The starting design is a nanobody that sits against a bacterial plasmid maintenance system killer protein, using all three CDR loops and some framework.

Target sequence: MHILYQTNWLKKACMNAAIARRLWGAPCAAKLAQRLDELEAAYVLADIRNLPGPKCHELAGSMSGMLSVHLSGGLRLVFEPADAIPPRKPDGGLDWTKVTAIRLLKVVDYH

Starting nanobody: QLQLQESGPGLVKPSETLSLTCTVSGGSVSSEYYYWGWIRQPPGKGLEWIGHIAQDGITRYNPSLENRVTISVDTSKNQFSLKLSSVTAADTAVYYCARADLRYVSTDLYDYRGQGTLVTVSS

Structure prediction before any mutation:
């Protein structure tokens, strides 16, 4: 998929291993690099659902409309669909088979 | 010390536009480390994400609110704003402005929010 970043600083932090290790720790930084490779290699968001490690799911509440993938420990990478018109199923839910671009938002400690 | 303060009318008539402003003090709306959001809590319900804006002006909105939402930034006043058009009674809620600081890990996307302001939609 095409990966966008909410800010230029976030892009630098995600793409620089030394910065990522300083911010999130070495295990999380290594998983982040793996998650970015997996997300980039995926054709659509639905392809990530087939991978056991990411535990990709939609979020609720103050993060409704966003998704996350697991990193290390309680840490998760939060992102959103970046398609100009987010694709929907007939029931109104997000159509994961049609999401081709995402925007990364933040690393959170979500339980 | 960072402070976020919501301001705007507490009462809005149906079909009109809800307009809120968040005034930021102790920080800059144009910082590359931040993006800014709006969340709300309808009476007796959980928190709902409305949308956010980054310092480069890129916006993202909750699909359930569709084309009714506009979020903007005024760097000269160090403010960001929400406009929600065509309101109904379902838009009655406490509205919060919020900050995401990308340098820090937090339990939620937003690591700081204002006190909130009640907006009632009533004839």
């Amino acid at each position: 998929m095409h990966i966008l970043y909410q800010t230029n600083w976030l892009k630098k932090a995600c793409m620089n291993a030394a910065i990522a290790r300083r911010l999130w720790g070495a295990p999380c930084a290594a998983k982040l690099a793996q998650r970015l490779d997996e997300l980039e290699a995926a054709y659509v968001l639905a392809d990530i659902r087939n991978l056991p490690g990411p535990k990709c799911h939609e979020l609720a509440g103050s993060m409704s409309g966003m998704l996350s993938v697991h990193l290390s420990g309680g840490l998760r990478l939060v992102f959103e669909p970046a398609d100009a018109i987010p694709p929907r199923k007939p029931d109104g839910g997000l159509d994961w088979t049609k999401v081709t671009a995402i925007r990364l938002l933040k690393v959170v400690d979500y339980h | 010390q960072l402070q976020l303060q919501e301001s705007g009318p507490g009462l809005v008539k149906p079909s009109e536009t809800l307009s809120l402003t968040c005034t930021v003090s102790g920080g800059s709306v144009s910082s590359e480390y931040y993006y800014w959001g709006w969340i709300r809590q309808p009476p007796g319900k959980g928190l709902e994400w409305i949308g956010h804006i980054a310092q480069d002006g890129i916006t993202r909105y909750n699909p359930s609110l569709e084309n009714r939402v506009t979020i903007s930034v005024d760097t000269s006043k160090n403010q960001f704003s929400l406009k929600l058009s065509s309101v109904t009674a379902a838009d009655t809620a406490v509205y919060y402005c919020a900050r995401a600081d990308l340098r820090y890990v937090s339990t939620d996307l937003y690591d700081y929010r204002g006190q909130g302001t009640l907006v009632t939609v009533s004839s």

Numbering is sequential along each chain. CDR1 lies against target Gln6, Thr7 and Trp9, CDR2 pairs with target Glu80, and CDR3 follows the target strand from Lys106 to Asp109. Framework residues cover target Ser62 and Met66. All structures and outcomes here are computed, and none is measured.

## Candidate 1

What do p.Ala54His in CDR2 and p.Val105Leu in CDR3 do?

Result: Computed binding goes down sharply. Before the changes, binder Ala54 rests against target Gln6, and binder Val105 against target Val108 and Asp109. Larger residues may crowd these sites, but no reliable pose emerges to show it.

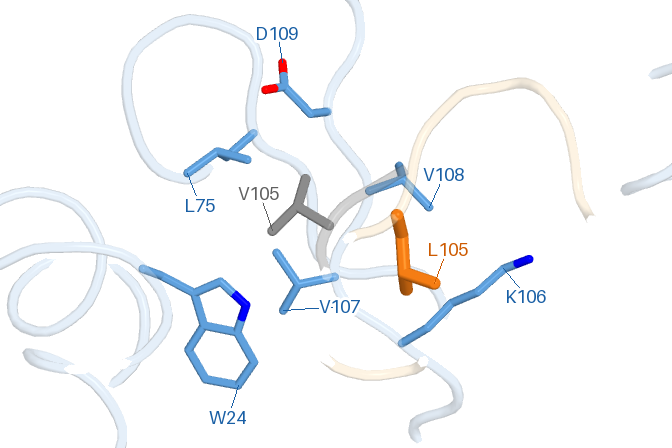
Close-up of p.Val105Leu, old side chain gray and new orange, with target Trp24, Leu75 and Lys106 to Asp109 in blue. Here and below, any dashes link polar atoms that lie close in one sampled model; the text counts only contacts that most of the models share.

## Candidate 2

How do p.Tyr33Phe in CDR1 and p.Ser106Asp in CDR3 fare?

Result: The pair is predicted to be strongly deleterious, and its placement is uncertain. In the running best, binder Tyr33 leans on target Trp9, while binder Ser106 hydrogen-bonds to target Lys106 and pairs backbones with target Asp109. Aspartate may fit poorly there despite the nearby positive charge, though either change could be responsible.

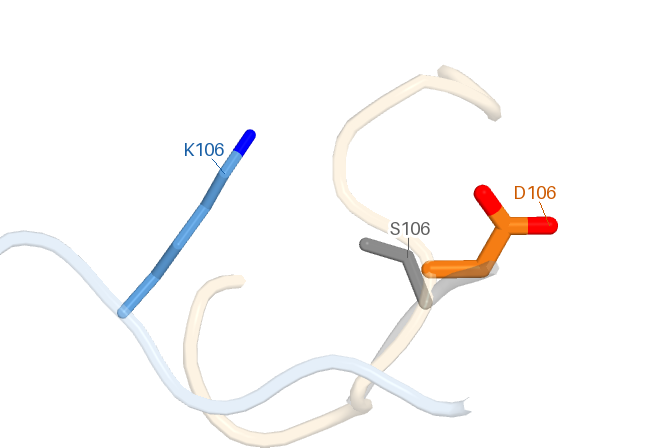
The change p.Ser106Asp beside target Lys106.

## Candidate 3

What if CDR3 takes p.Leu102His and p.Leu109His?

Result: A much weaker binder is expected, with no dependable pose. Binder Leu102 originally meets target Thr7, Trp9 and Lys106, and binder Leu109 meets target Met63 and Met66. Polar histidines probably replace this nonpolar packing poorly.

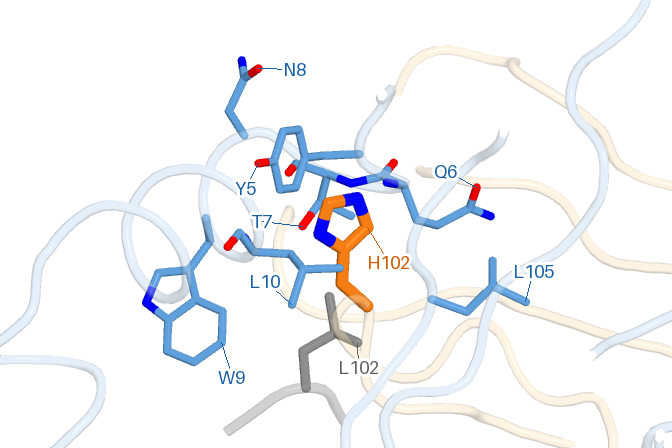
The change p.Leu102His, overlaid on the earlier pose, with target Tyr5 to Leu10.

## Candidate 4

Does p.Thr107Ser in CDR3 matter?

Result: It is predicted to be neutral, so the starting design remains the running best. Both residues only graze target Asp109 and Tyr110, suggesting that threonine's methyl group contributes little.

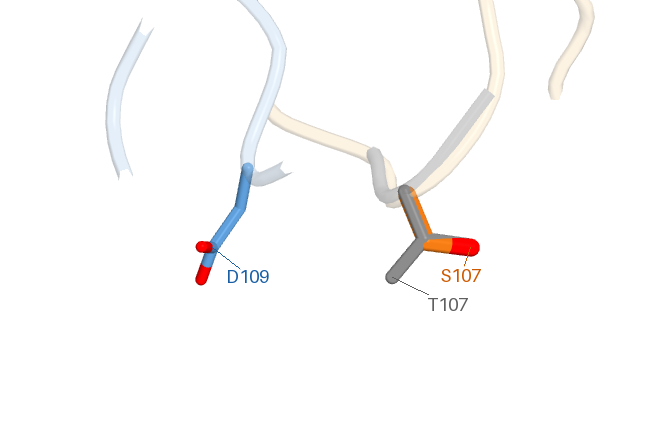
The change p.Thr107Ser beside target Asp109.

## Candidate 5

What follows from p.Tyr35Phe in CDR1?

Result: Computed binding goes up sharply, making this the running best. The ring still lies against target Gln6 and Leu105, but loses its hydrogen bond to the latter's backbone. Binder Leu102 also gains contact with target Leu10. Burying the hydroxyl may cost more than its bond repays.

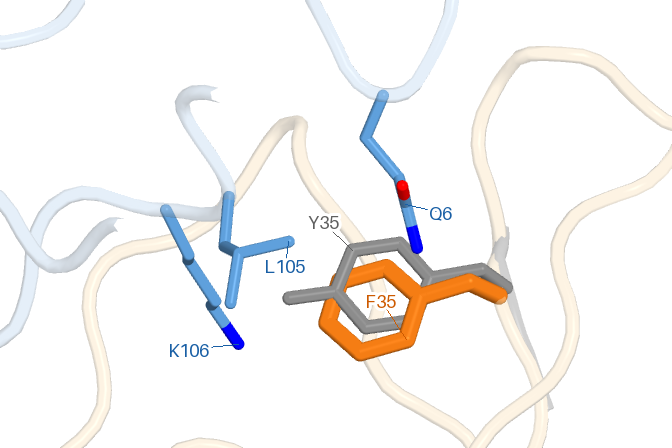
The change p.Tyr35Phe with target Gln6, Leu105 and Lys106.

## Candidate 6

How does p.Ile58Glu in CDR2 fare?

Result: It is strongly disfavored by the calculation. Binder Ile58 only brushes target Arg103, and glutamate might seem a natural partner for that charge. Yet the candidate cannot be placed reliably, and the contacts do not explain why.

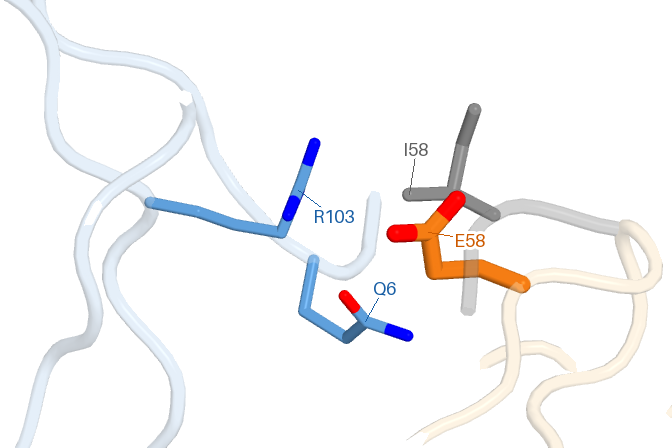
The change p.Ile58Glu with target Gln6 and Arg103.

## Candidate 7

What happens with p.Ala100Gln and p.Leu102Tyr in CDR3?

Result: The pair is computed to be highly unfavorable, leaving the pose unresolved. In the running best, binder Ala100 just reaches target Lys106, and binder Leu102 nestles among target Thr7, Trp9, Leu10 and Lys106. One or both replacements may be too bulky.

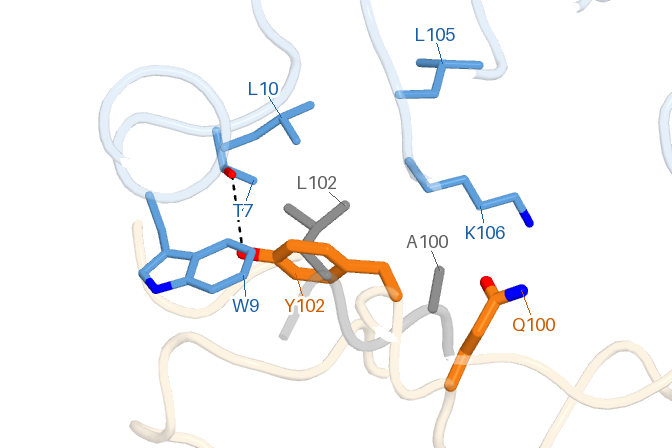
The changes p.Leu102Tyr and p.Ala100Gln with target Thr7, Trp9, Leu10 and Lys106.

## Candidate 8

What about p.Thr59Ala in CDR2 with p.Ala100Ser in CDR3?

Result: The pair is predicted to be beneficial and joins p.Tyr35Phe in the running best. Binder Ser100 hydrogen-bonds to target Lys106, which alanine hardly reaches; binder position 59 has no lasting contact either way. Binder Arg60 gains packing against target Arg103, while binder Leu102 and Leu109 lose packing against target Leu10 and Lys106, respectively. The new bond plausibly helps, but neither change is tested alone.

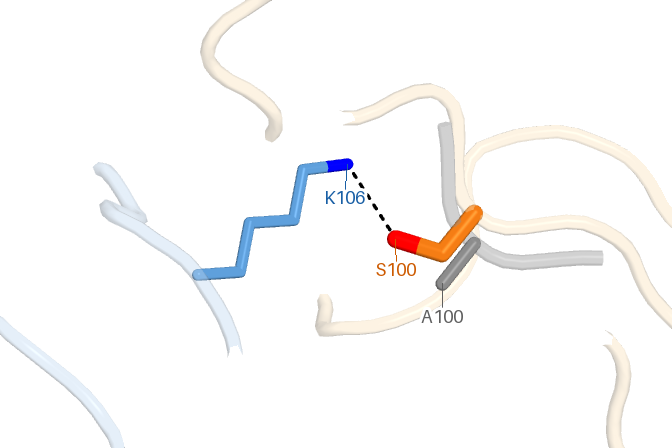
The change p.Ala100Ser beside target Lys106.

## Candidate 9

What does p.Val105Leu do on its own?

Result: Computed binding goes down. Valine touches target Val108 and Asp109; leucine keeps the former and reaches target Trp24, Leu75 and Val107. Target Lys106 also gains a hydrogen bond with the binder's Tyr104 backbone and packing from binder Leu109. The added contacts may come at the price of a strained loop.

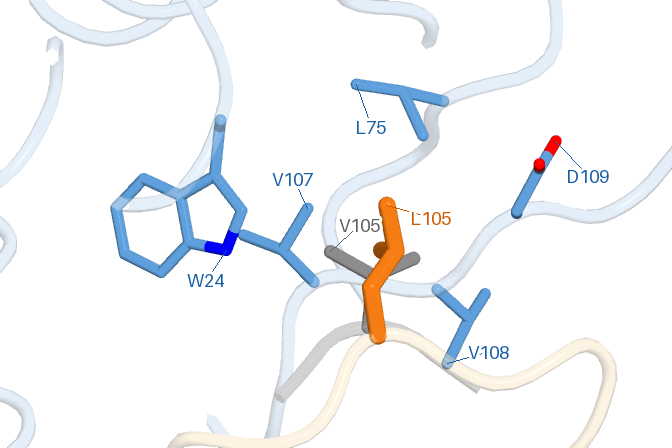
The change p.Val105Leu with target Trp24, Leu75 and Val107 to Asp109.

## Candidate 10

What is the effect of p.Asp111Tyr in CDR3?

Result: A weaker binder is expected. Both residues only skim target Lys106 here, but tyrosine removes a complementary charge, which may matter. A backbone hydrogen bond to that lysine also passes from binder Leu109 to binder Tyr104, and the leucine gains contact with target Val78.

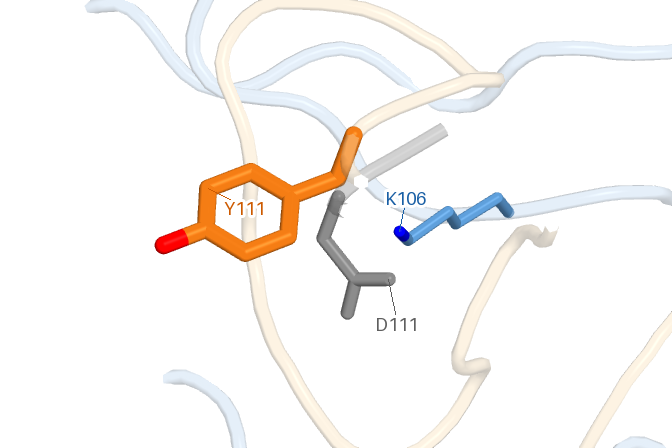
The change p.Asp111Tyr beside target Lys106.

## Candidate 11

What if CDR1 takes p.Tyr33Trp and p.Tyr34His?

Result: The pair is disfavored by the calculation. Binder residue 33 still rests on target Trp9, and binder residue 34 still scarcely meets target Thr7. These unchanged contacts leave the decline unexplained.

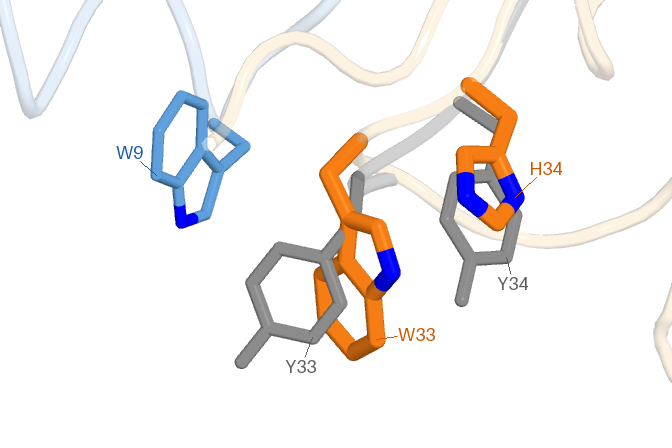
The changes p.Tyr33Trp and p.Tyr34His with target Trp9.

## Candidate 12

How do p.Phe35Leu in CDR1 and p.Asp101Glu in CDR3 compare with the running best?

Result: Computed binding goes down steeply, and no trustworthy pose remains. Beforehand, binder Phe35 lies against target Gln6 and Leu105, and the binder's Asp101 backbone hydrogen-bonds to target Lys106. Losing the flat ring or lengthening the acid could disturb this arrangement.

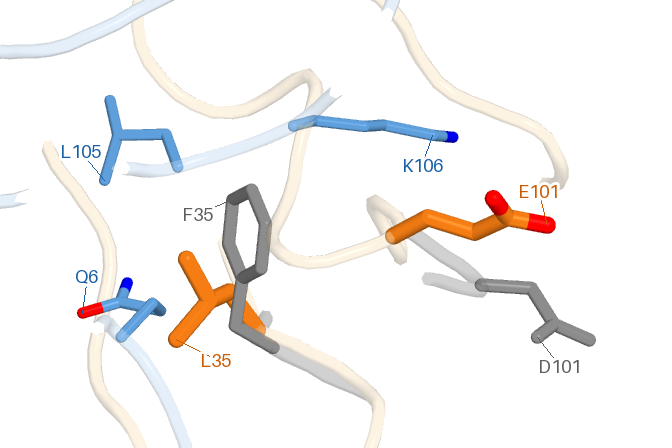
The changes p.Phe35Leu and p.Asp101Glu, overlaid on the earlier pose, with target Gln6, Leu105 and Lys106.

## Candidate 13

What comes of restoring two starting residues with p.Phe35Tyr and p.Ala59Thr?

Result: This is predicted to be strongly deleterious. Binder Tyr35 keeps the packing against target Gln6 and Leu105 without regaining its hydrogen bond. Binder residue 59 still lacks a stable contact, and binder Arg60 loses its packing against target Arg103. Given candidate 5, the hydroxyl is the likelier cause.

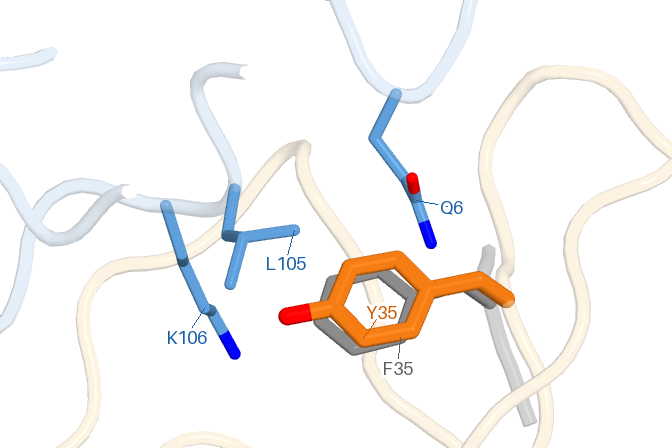
The change p.Phe35Tyr with target Gln6, Leu105 and Lys106.

## Candidate 14

What do p.Arg103Lys and p.Val105Glu in CDR3 do?

Result: They are computed to be very unfavorable, with no settled pose. In the running best, binder Arg103 lies on target Trp9, and binder Val105 on target Val108 and Asp109. Lysine lacks arginine's flat guanidinium group, and glutamate may be repelled by target Asp109; either could contribute.

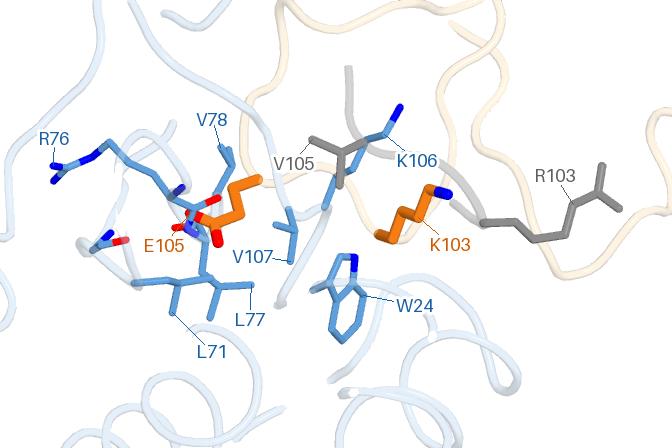
The changes p.Val105Glu and p.Arg103Lys, overlaid on the earlier pose, with target Trp24, Arg76, Lys106 and Val107.

## Candidate 15

How does p.Thr107His in CDR3 fare?

Result: Computed binding stays about level, and the change is not kept. Histidine hydrogen-bonds to the backbone of target Asp109, which threonine only grazes, while binder Arg60 loses packing against target Arg103. A bond at the interface's edge may add little over bonding to water.

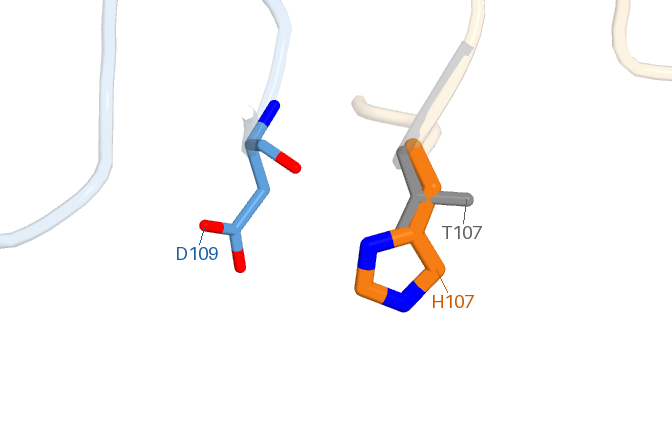
The change p.Thr107His beside target Asp109.

## Candidate 16

What happens with p.Tyr33Ile in CDR1 and p.Tyr104Ile in CDR3?

Result: This candidate is expected to be a stronger binder and becomes the running best. Like the tyrosines, binder Ile33 rests on target Trp9 and binder Ile104 merely brushes target Lys106 and Val107. Binder Leu109 gains contact with target Val78. Smaller side chains may let the loops settle better, though their separate effects are unknown.

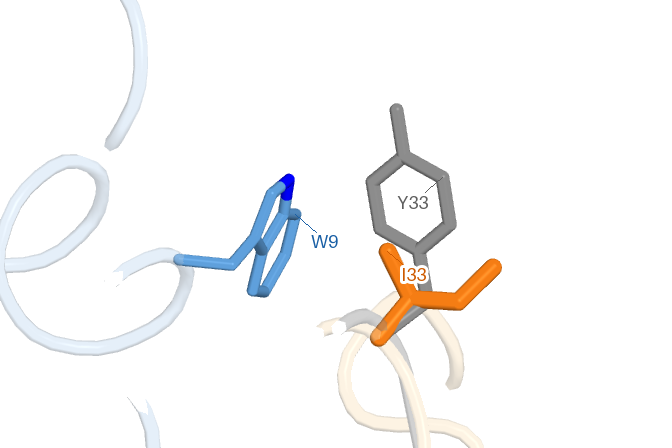
The change p.Tyr33Ile beside target Trp9.

## Candidate 17

What about p.Ser100Lys and p.Arg103Lys in CDR3?

Result: The pair is heavily disfavored by the calculation and cannot be positioned with confidence. It replaces the serine that bonds to target Lys106 with a long side chain that may repel that lysine. Losing the binder's arginine against target Trp9 could also hurt.

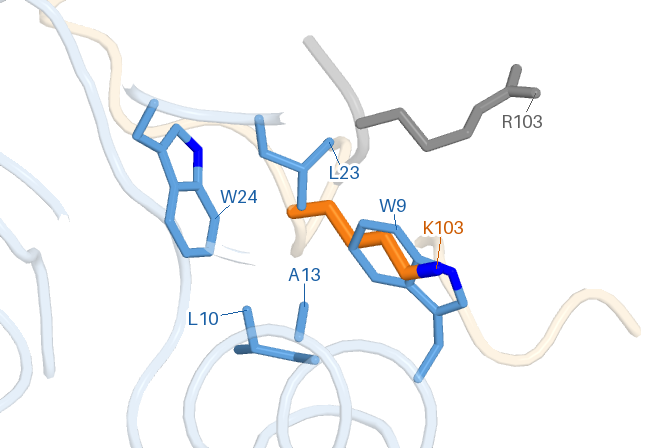
The change p.Arg103Lys, overlaid on the earlier pose, with target Trp9, Leu10, Ala13, Leu23 and Trp24.

## What does this target want?

The best design overall is candidate 16, carrying p.Tyr33Ile, p.Tyr35Phe, p.Thr59Ala, p.Ala100Ser and p.Tyr104Ile. It is predicted to bind far better than the starting design.

Final nanobody: QLQLQESGPGLVKPSETLSLTCTVSGGSVSSEIYFWGWIRQPPGKGLEWIGHIAQDGIARYNPSLENRVTISVDTSKNQFSLKLSSVTAADTAVYYCARSDLRIVSTDLYDYRGQGTLVTVSS

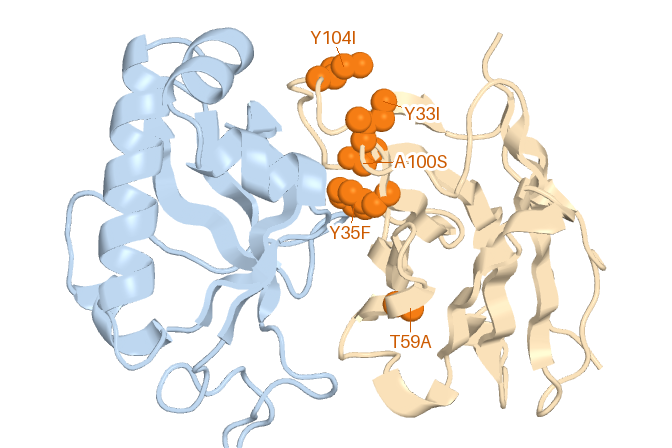
The final complex, target pale blue and binder pale orange, with side chains that differ from the start as orange spheres.

The predictions most clearly favor phenylalanine over tyrosine at binder position 35, against target Gln6. They also favor a design in which binder Ile33, Leu102 and Arg103 surround target Trp9, compact binder Val105 meets target Val108, and binder Leu109 covers the nonpolar patch of target Met63, Met66 and Val78.

In that design, target Lys106 is held by the binder's small polar Ser100 and Ser106, its Asp101 and Leu109 backbones, and a salt bridge from its Asp111. Binder His52 and Arg60 pair with target Glu80, and binder Trp49 covers target Ser62 and Met66, though these binder positions are never varied. Binder position 107 tolerates threonine, serine or histidine.

The predictions argue against leucine at binder position 105, glutamate at 58 and tyrosine at 111. Paired changes suggest, less firmly, avoiding long side chains at binder position 100, polar rings at 102 and 109, lysine at 103, and acids at 105 and 106. Extra contacts alone do not ensure better computed binding.